# Antibody substitutions against antibiotic biosynthesis monooxygenase

Our target is antibiotic biosynthesis monooxygenase from Gammaproteobacteria.

Target sequence: MMISVFAVMIAKAGKKQQVLEIARANLNTVRAEQGCHEYRLVEDASDAGAFQKKLGEESFAFIEQWESMVALEAHLTTPHMQAYAKNTKDLLEDSAIYVMQSAD

Starting antibody Fv, numbered sequentially along its heavy (H:) and light (L:) chains: VH: EVQLVQSGAEVKKPGSSVKVSCKASGGTFSFYATSWVRQAPGQGLEWMGGYRPISRTANYAQKFQGRVTITADESTSTAYMELSSLRSEDTAVYYCARYLPFFFPLPNLDDDDINYWGQGTLVTVSS VL: DIQMTQSPSSLSASVGDRVTITCRASQSIYFMLNWYQQKPGKAPKLLIYDADTLQSGVPSRFSGSGSGTDFTLTISSLQPEDFATYYCQQLSYKFSTFGQGTKLEIK

Every structure and binding effect we discuss is a computational prediction, not a measurement.

## Mutant 1

We begin in CDR-H3 with F to Y at position H:103, and the predicted result is parity with the incumbent, our starting design. The phenylalanine rests against target K89, while the tyrosine lies against Q82 and A85. An aromatic ring seems able to find either surface, so we keep the original.

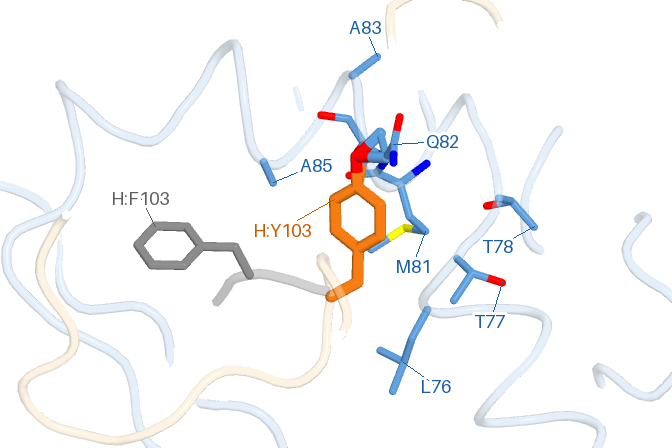
F to Y at H:103 near target Q82 and A85, with the old binder overlaid on the new pose; old side chain gray, new orange, target residues blue. Throughout, dashed lines are the polar contacts of just the one model drawn; some don't hold up in repeat predictions, and the text doesn't count them.

## Mutant 2

Now take S to L at position H:55, D to S at L:52 and Y to S at L:93. Predicted affinity comes out behind the incumbent's, and the mutant has no reliable pose.

Look at what the originals do. H:S55 and L:Y93 both hydrogen-bond to target E73, and L:D52 forms a salt bridge with K86. Disturbing all that polar pairing plausibly hurts, though we cannot single out one substitution.

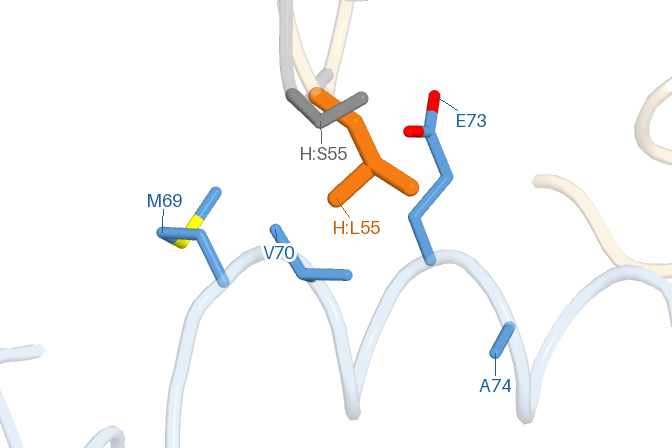
S to L at H:55, overlaid on the earlier pose, near target V70 and E73.

## Mutant 3

With R to Y at position H:52, in CDR-H2, the modelled hold on the target is neither firmer nor looser. Both side chains pack against target E73, and H:S55 now does too. Apparently this position can do without a positive charge, even beside a glutamate. The incumbent stays.

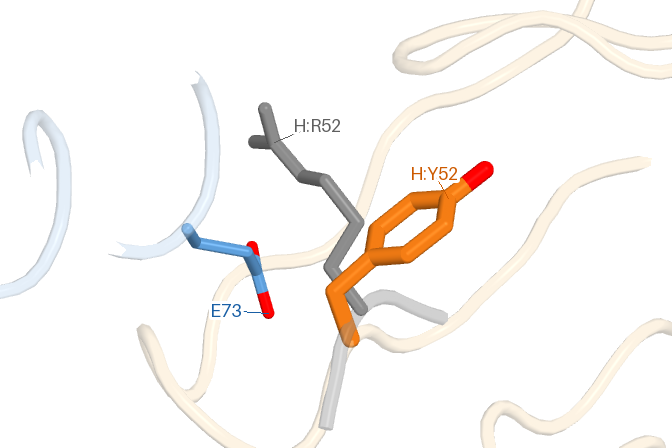
R to Y at H:52 beside target E73.

## Mutant 4

Next we combine F to R at position H:104, P to R at H:105 and L to F at H:106, which seems to leave predicted affinity intact.

Position H:104 loses its packing on target I97. H:105 gives up L92 and a backbone hydrogen bond to S95, merely grazing K89, while H:106 remains peripheral. Meanwhile, H:R52 gains a salt bridge to E73, and H:F102 packs on Q82 and A85. These gains may offset the losses, but we carry nothing forward.

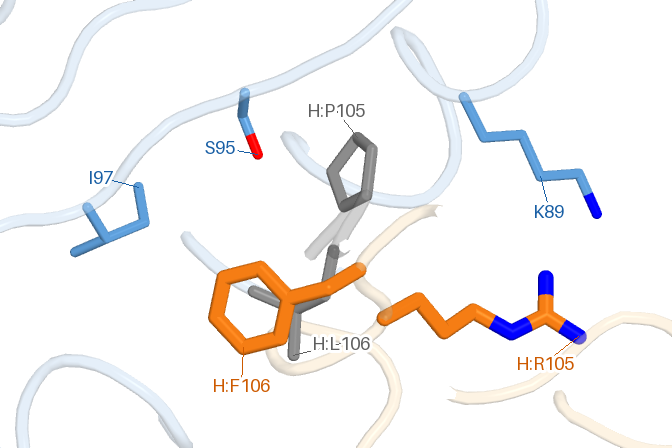
P to R at H:105 and L to F at H:106 near target K89, S95 and I97, with the old binder overlaid on the new pose.

## Mutant 5

For I to N at position H:54, F to I at H:102 and Y to W at L:93, predicted affinity declines. In the incumbent, H:I54 packs on target M69 and E73, H:F102 on L76, and L:Y93 on E73, A74 and T77. All three contact one helical stretch, and changing them together may spoil the fit. With no dependable new pose, that remains a guess.

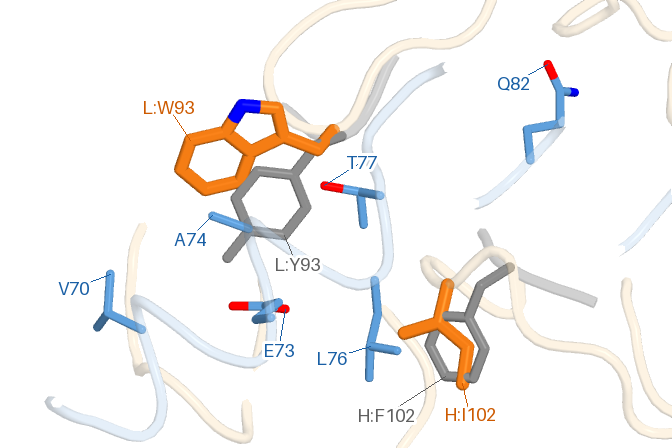
Y to W at L:93 and F to I at H:102 near target E73, A74, L76 and T77.

## Mutant 6

We examine I to L at position H:54 alone, and the predicted result is a gain over the incumbent. Both residues pack on target M69 and E73 and make a backbone hydrogen bond to E73, so the contacts do not explain it. Perhaps leucine, branching farther from the backbone, sits more comfortably. This mutant becomes the incumbent.

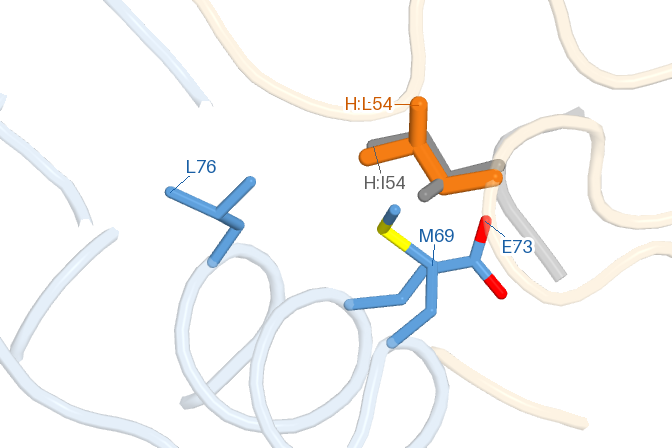
I to L at H:54 near target M69, E73 and L76.

## Mutant 7

With P to R at position H:53, L to H at H:54 and Y to E at L:49, computed affinity comes out behind. No trustworthy pose emerges. H:P53 and the framework residue L:Y49 only brush target E73 and K89, respectively, whereas H:L54 packs on M69 and E73. Losing the leucine is one suspect, but removing a proline could also reshape CDR-H2.

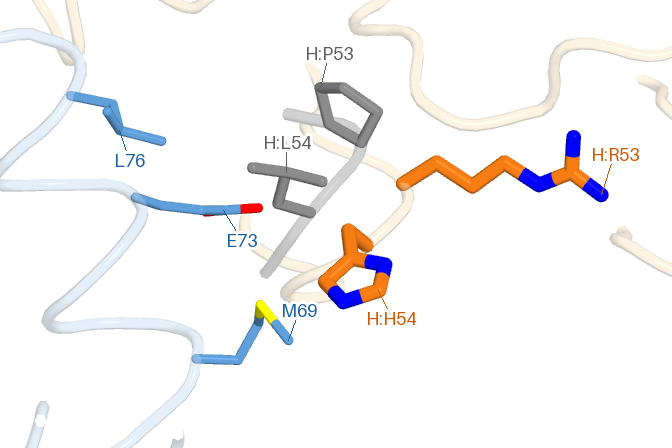
L to H at H:54 and P to R at H:53 near target M69, E73 and L76.

## Mutant 8

Consider L to Y at position H:54, Y to R at L:30 and T to E at L:53. The predicted hold on the target is looser, and the pose is uncertain. We have put a bulky ring where leucine meets target M69, and a charge where L:Y30 packs on P79. L:T53 has only slight contact with K86. Either packing change could be costly, but we cannot separate the three.

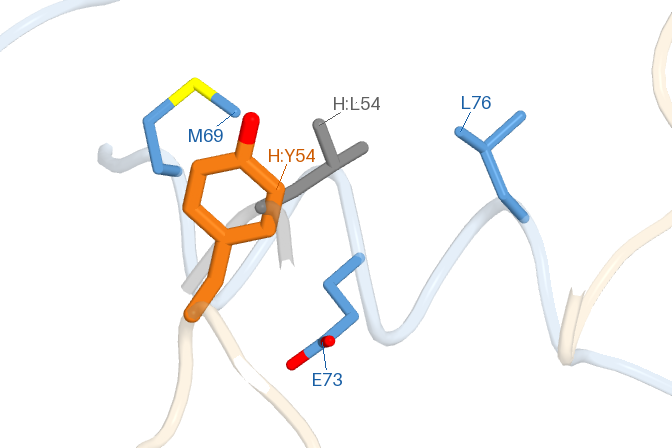
L to Y at H:54 near target M69, E73 and L76.

## Mutant 9

Here we have R to W at position H:52, N to D at H:115 and T to D at L:53, which together seem to enhance predicted affinity.

The arginine packs on target E73 and, in this incumbent, forms a salt bridge with it. Tryptophan gives up the bridge but spans both E73 and T77. In CDR-L2, the threonine scarcely reaches K86, whereas aspartate pairs with both K86 and K89, and L:D50 adds packing on K86. H:115 has no stable contact either way. Broader packing and matched charges are both plausible contributors, and all three substitutions enter the incumbent.

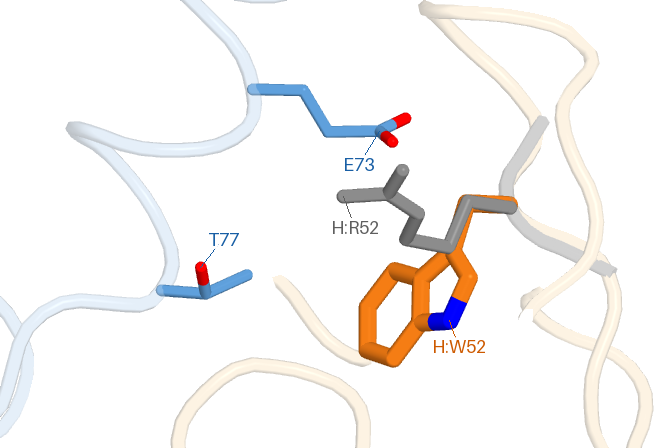
R to W at H:52 near target E73 and T77.

## Mutant 10

For P to K at position H:105, predicted affinity holds steady. The proline packs on target M9 and L92, while the lysine finds no lasting partner. Elsewhere, H:F103 picks up I97, H:N108 picks up D94, and L:K94 picks up T77. Again, CDR-H3 appears able to compensate by rearranging. We keep the proline.

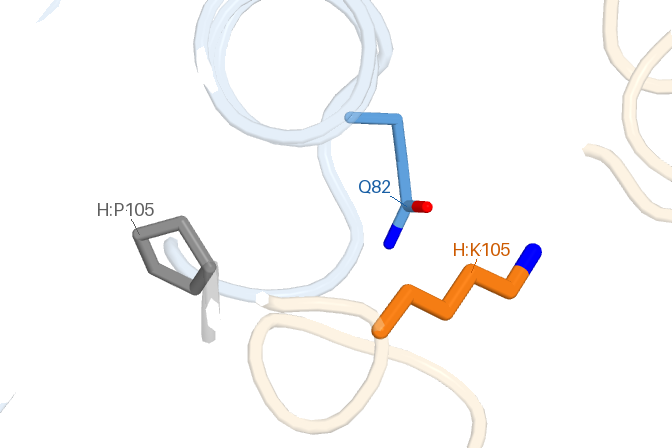
P to K at H:105 with target Q82, the old binder overlaid on the new pose.

## Mutant 11

We revisit F to Y at position H:103, and the predicted result is parity with the present incumbent. This time the phenylalanine starts against target L76, yet tyrosine again settles on Q82 and A85. The extra hydroxyl brings no evident benefit, so phenylalanine stays.

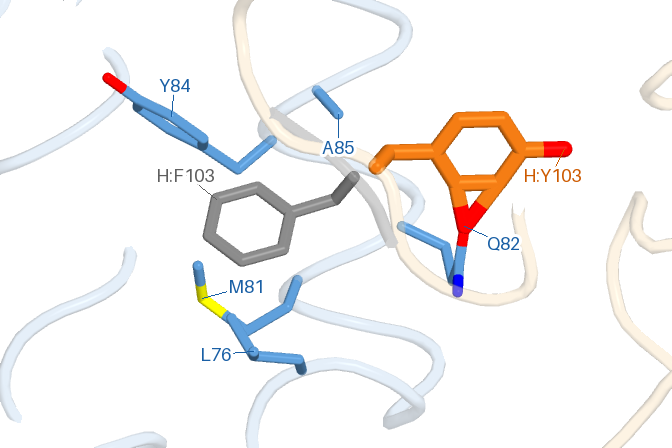
F to Y at H:103 near target L76, Q82 and A85.

## Mutant 12

With L to E at position H:54, predicted affinity comes out far behind, and no convincing pose is found. Leucine lies against target M69 and E73, so a glutamate would bring a charge against a hydrophobic side chain, right beside another negative charge. That mismatch is a likely cause, and here no other substitution shares the blame.

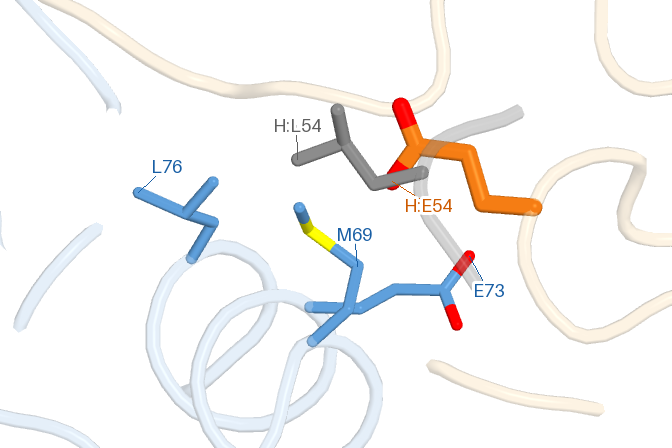
L to E at H:54 near target M69, E73 and L76.

## Mutant 13

With F to K at position L:31, in CDR-L1, the modelled hold on the target is firmer. Phenylalanine packs on target Q82, A83 and K86. Lysine keeps the K86 packing and makes a backbone hydrogen bond with Q82.

Notice that the heavy chain responds too. H:F102 and H:F103 gain packing on T77, and H:F103 forms a backbone-to-backbone hydrogen bond with L76. The benefit may therefore come partly from better seating of CDR-H3. This is our new incumbent.

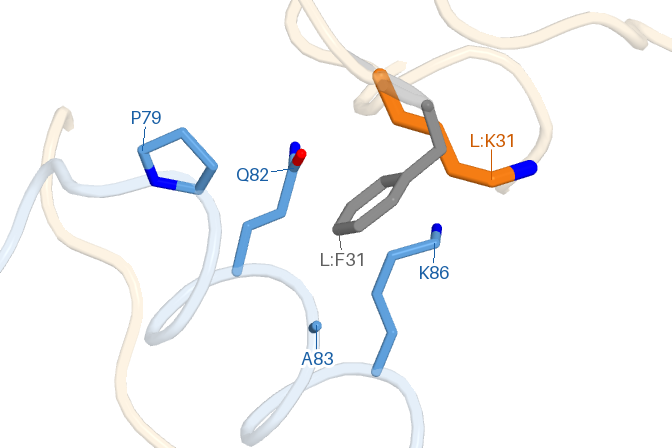
F to K at L:31 near target Q82, A83 and K86.

## Mutant 14

Next door, M to V at position L:32 seems to diminish predicted affinity. Methionine packs on target T78 and P79, while valine just skims Q82. Both are hydrophobic, so the missing ingredient is probably reach. We keep the methionine.

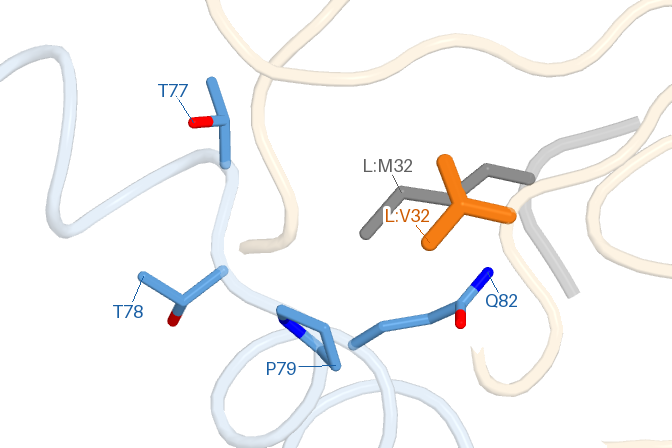
M to V at L:32 near target T78, P79 and Q82.

## Mutant 15

For F to K at position H:31, M to V at L:32 and Q to L at L:55, predicted affinity declines. Neither H:31 nor L:55 holds a steady contact before or after. Valine again loses target T78 and P79, and L:K31 no longer packs on K86. Since the valine is unfavorable alone, it is the likeliest cause, and the incumbent stands.

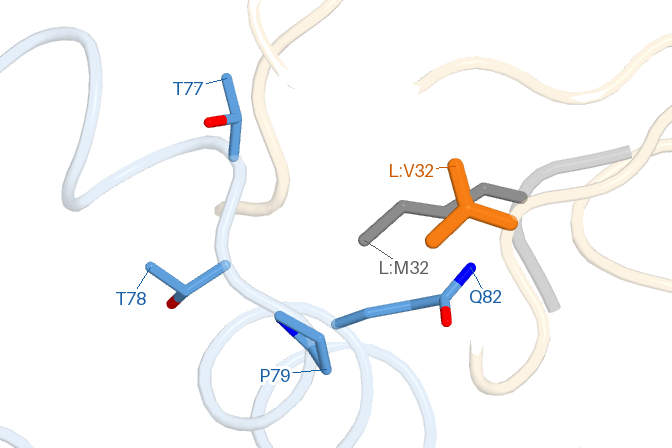
M to V at L:32 near target T78, P79 and Q82.

## Mutant 16

We examine F to Q at position H:103, and the predicted result is a large loss relative to the incumbent. By now the phenylalanine packs on target T77, M81 and Q82 and bonds to the backbone of L76. Glutamine keeps only a glancing contact with A85, and H:F102 loses its packing on E73. Since tyrosine is tolerated in earlier backgrounds, we infer that this position needs an aromatic ring.

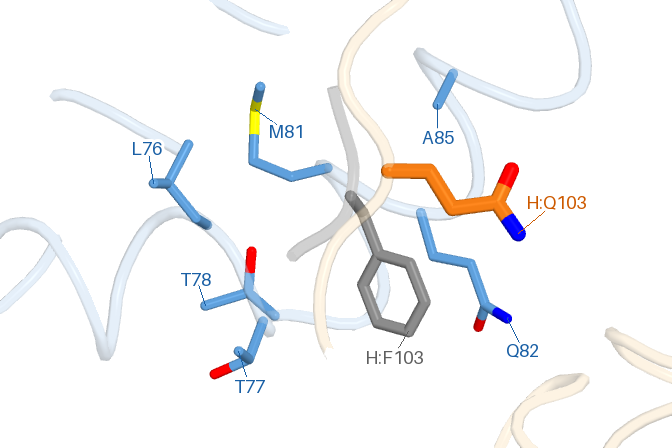
F to Q at H:103 near target L76, T77, M81, Q82 and A85.

## What this target wants

The best design is mutant 13, carrying H:W52, H:L54, H:D115, L:K31 and L:D53. It is predicted to bind far better than the start, with moderate confidence in the modelled interface.

Final sequence: VH: EVQLVQSGAEVKKPGSSVKVSCKASGGTFSFYATSWVRQAPGQGLEWMGGYWPLSRTANYAQKFQGRVTITADESTSTAYMELSSLRSEDTAVYYCARYLPFFFPLPNLDDDDIDYWGQGTLVTVSS VL: DIQMTQSPSSLSASVGDRVTITCRASQSIYKMLNWYQQKPGKAPKLLIYDADDLQSGVPSRFSGSGSGTDFTLTISSLQPEDFATYYCQQLSYKFSTFGQGTKLEIK

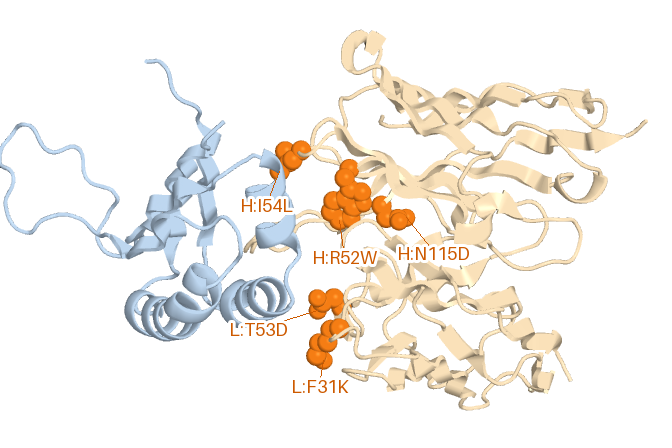
The whole final complex, with the target pale blue, the binder pale orange and side chains that differ from the start as orange spheres.

The predictions favor close packing along the target's helical surface from M69 to Q82. That means leucine at H:54 against M69, an aromatic ring at H:103 against T77, M81 and Q82, and the reach of methionine at L:32 toward T78 and P79. H:W52 and H:F102 add rings over E73 and T77, though neither is tested in isolation.

Around that packing, they favor lysine at L:31 beside target Q82 and K86. The best design also keeps hydroxyls at H:S55 and L:Y93 for E73, and aspartates at L:52 and L:53 for K86 and K89, although the evidence for these comes from combined substitutions. Contacts from H:104 and H:105 to the target's strands appear more negotiable.

Above all, the predictions argue against an acid at H:54, trading the ring at H:103 for glutamine, and shortening L:32 to valine.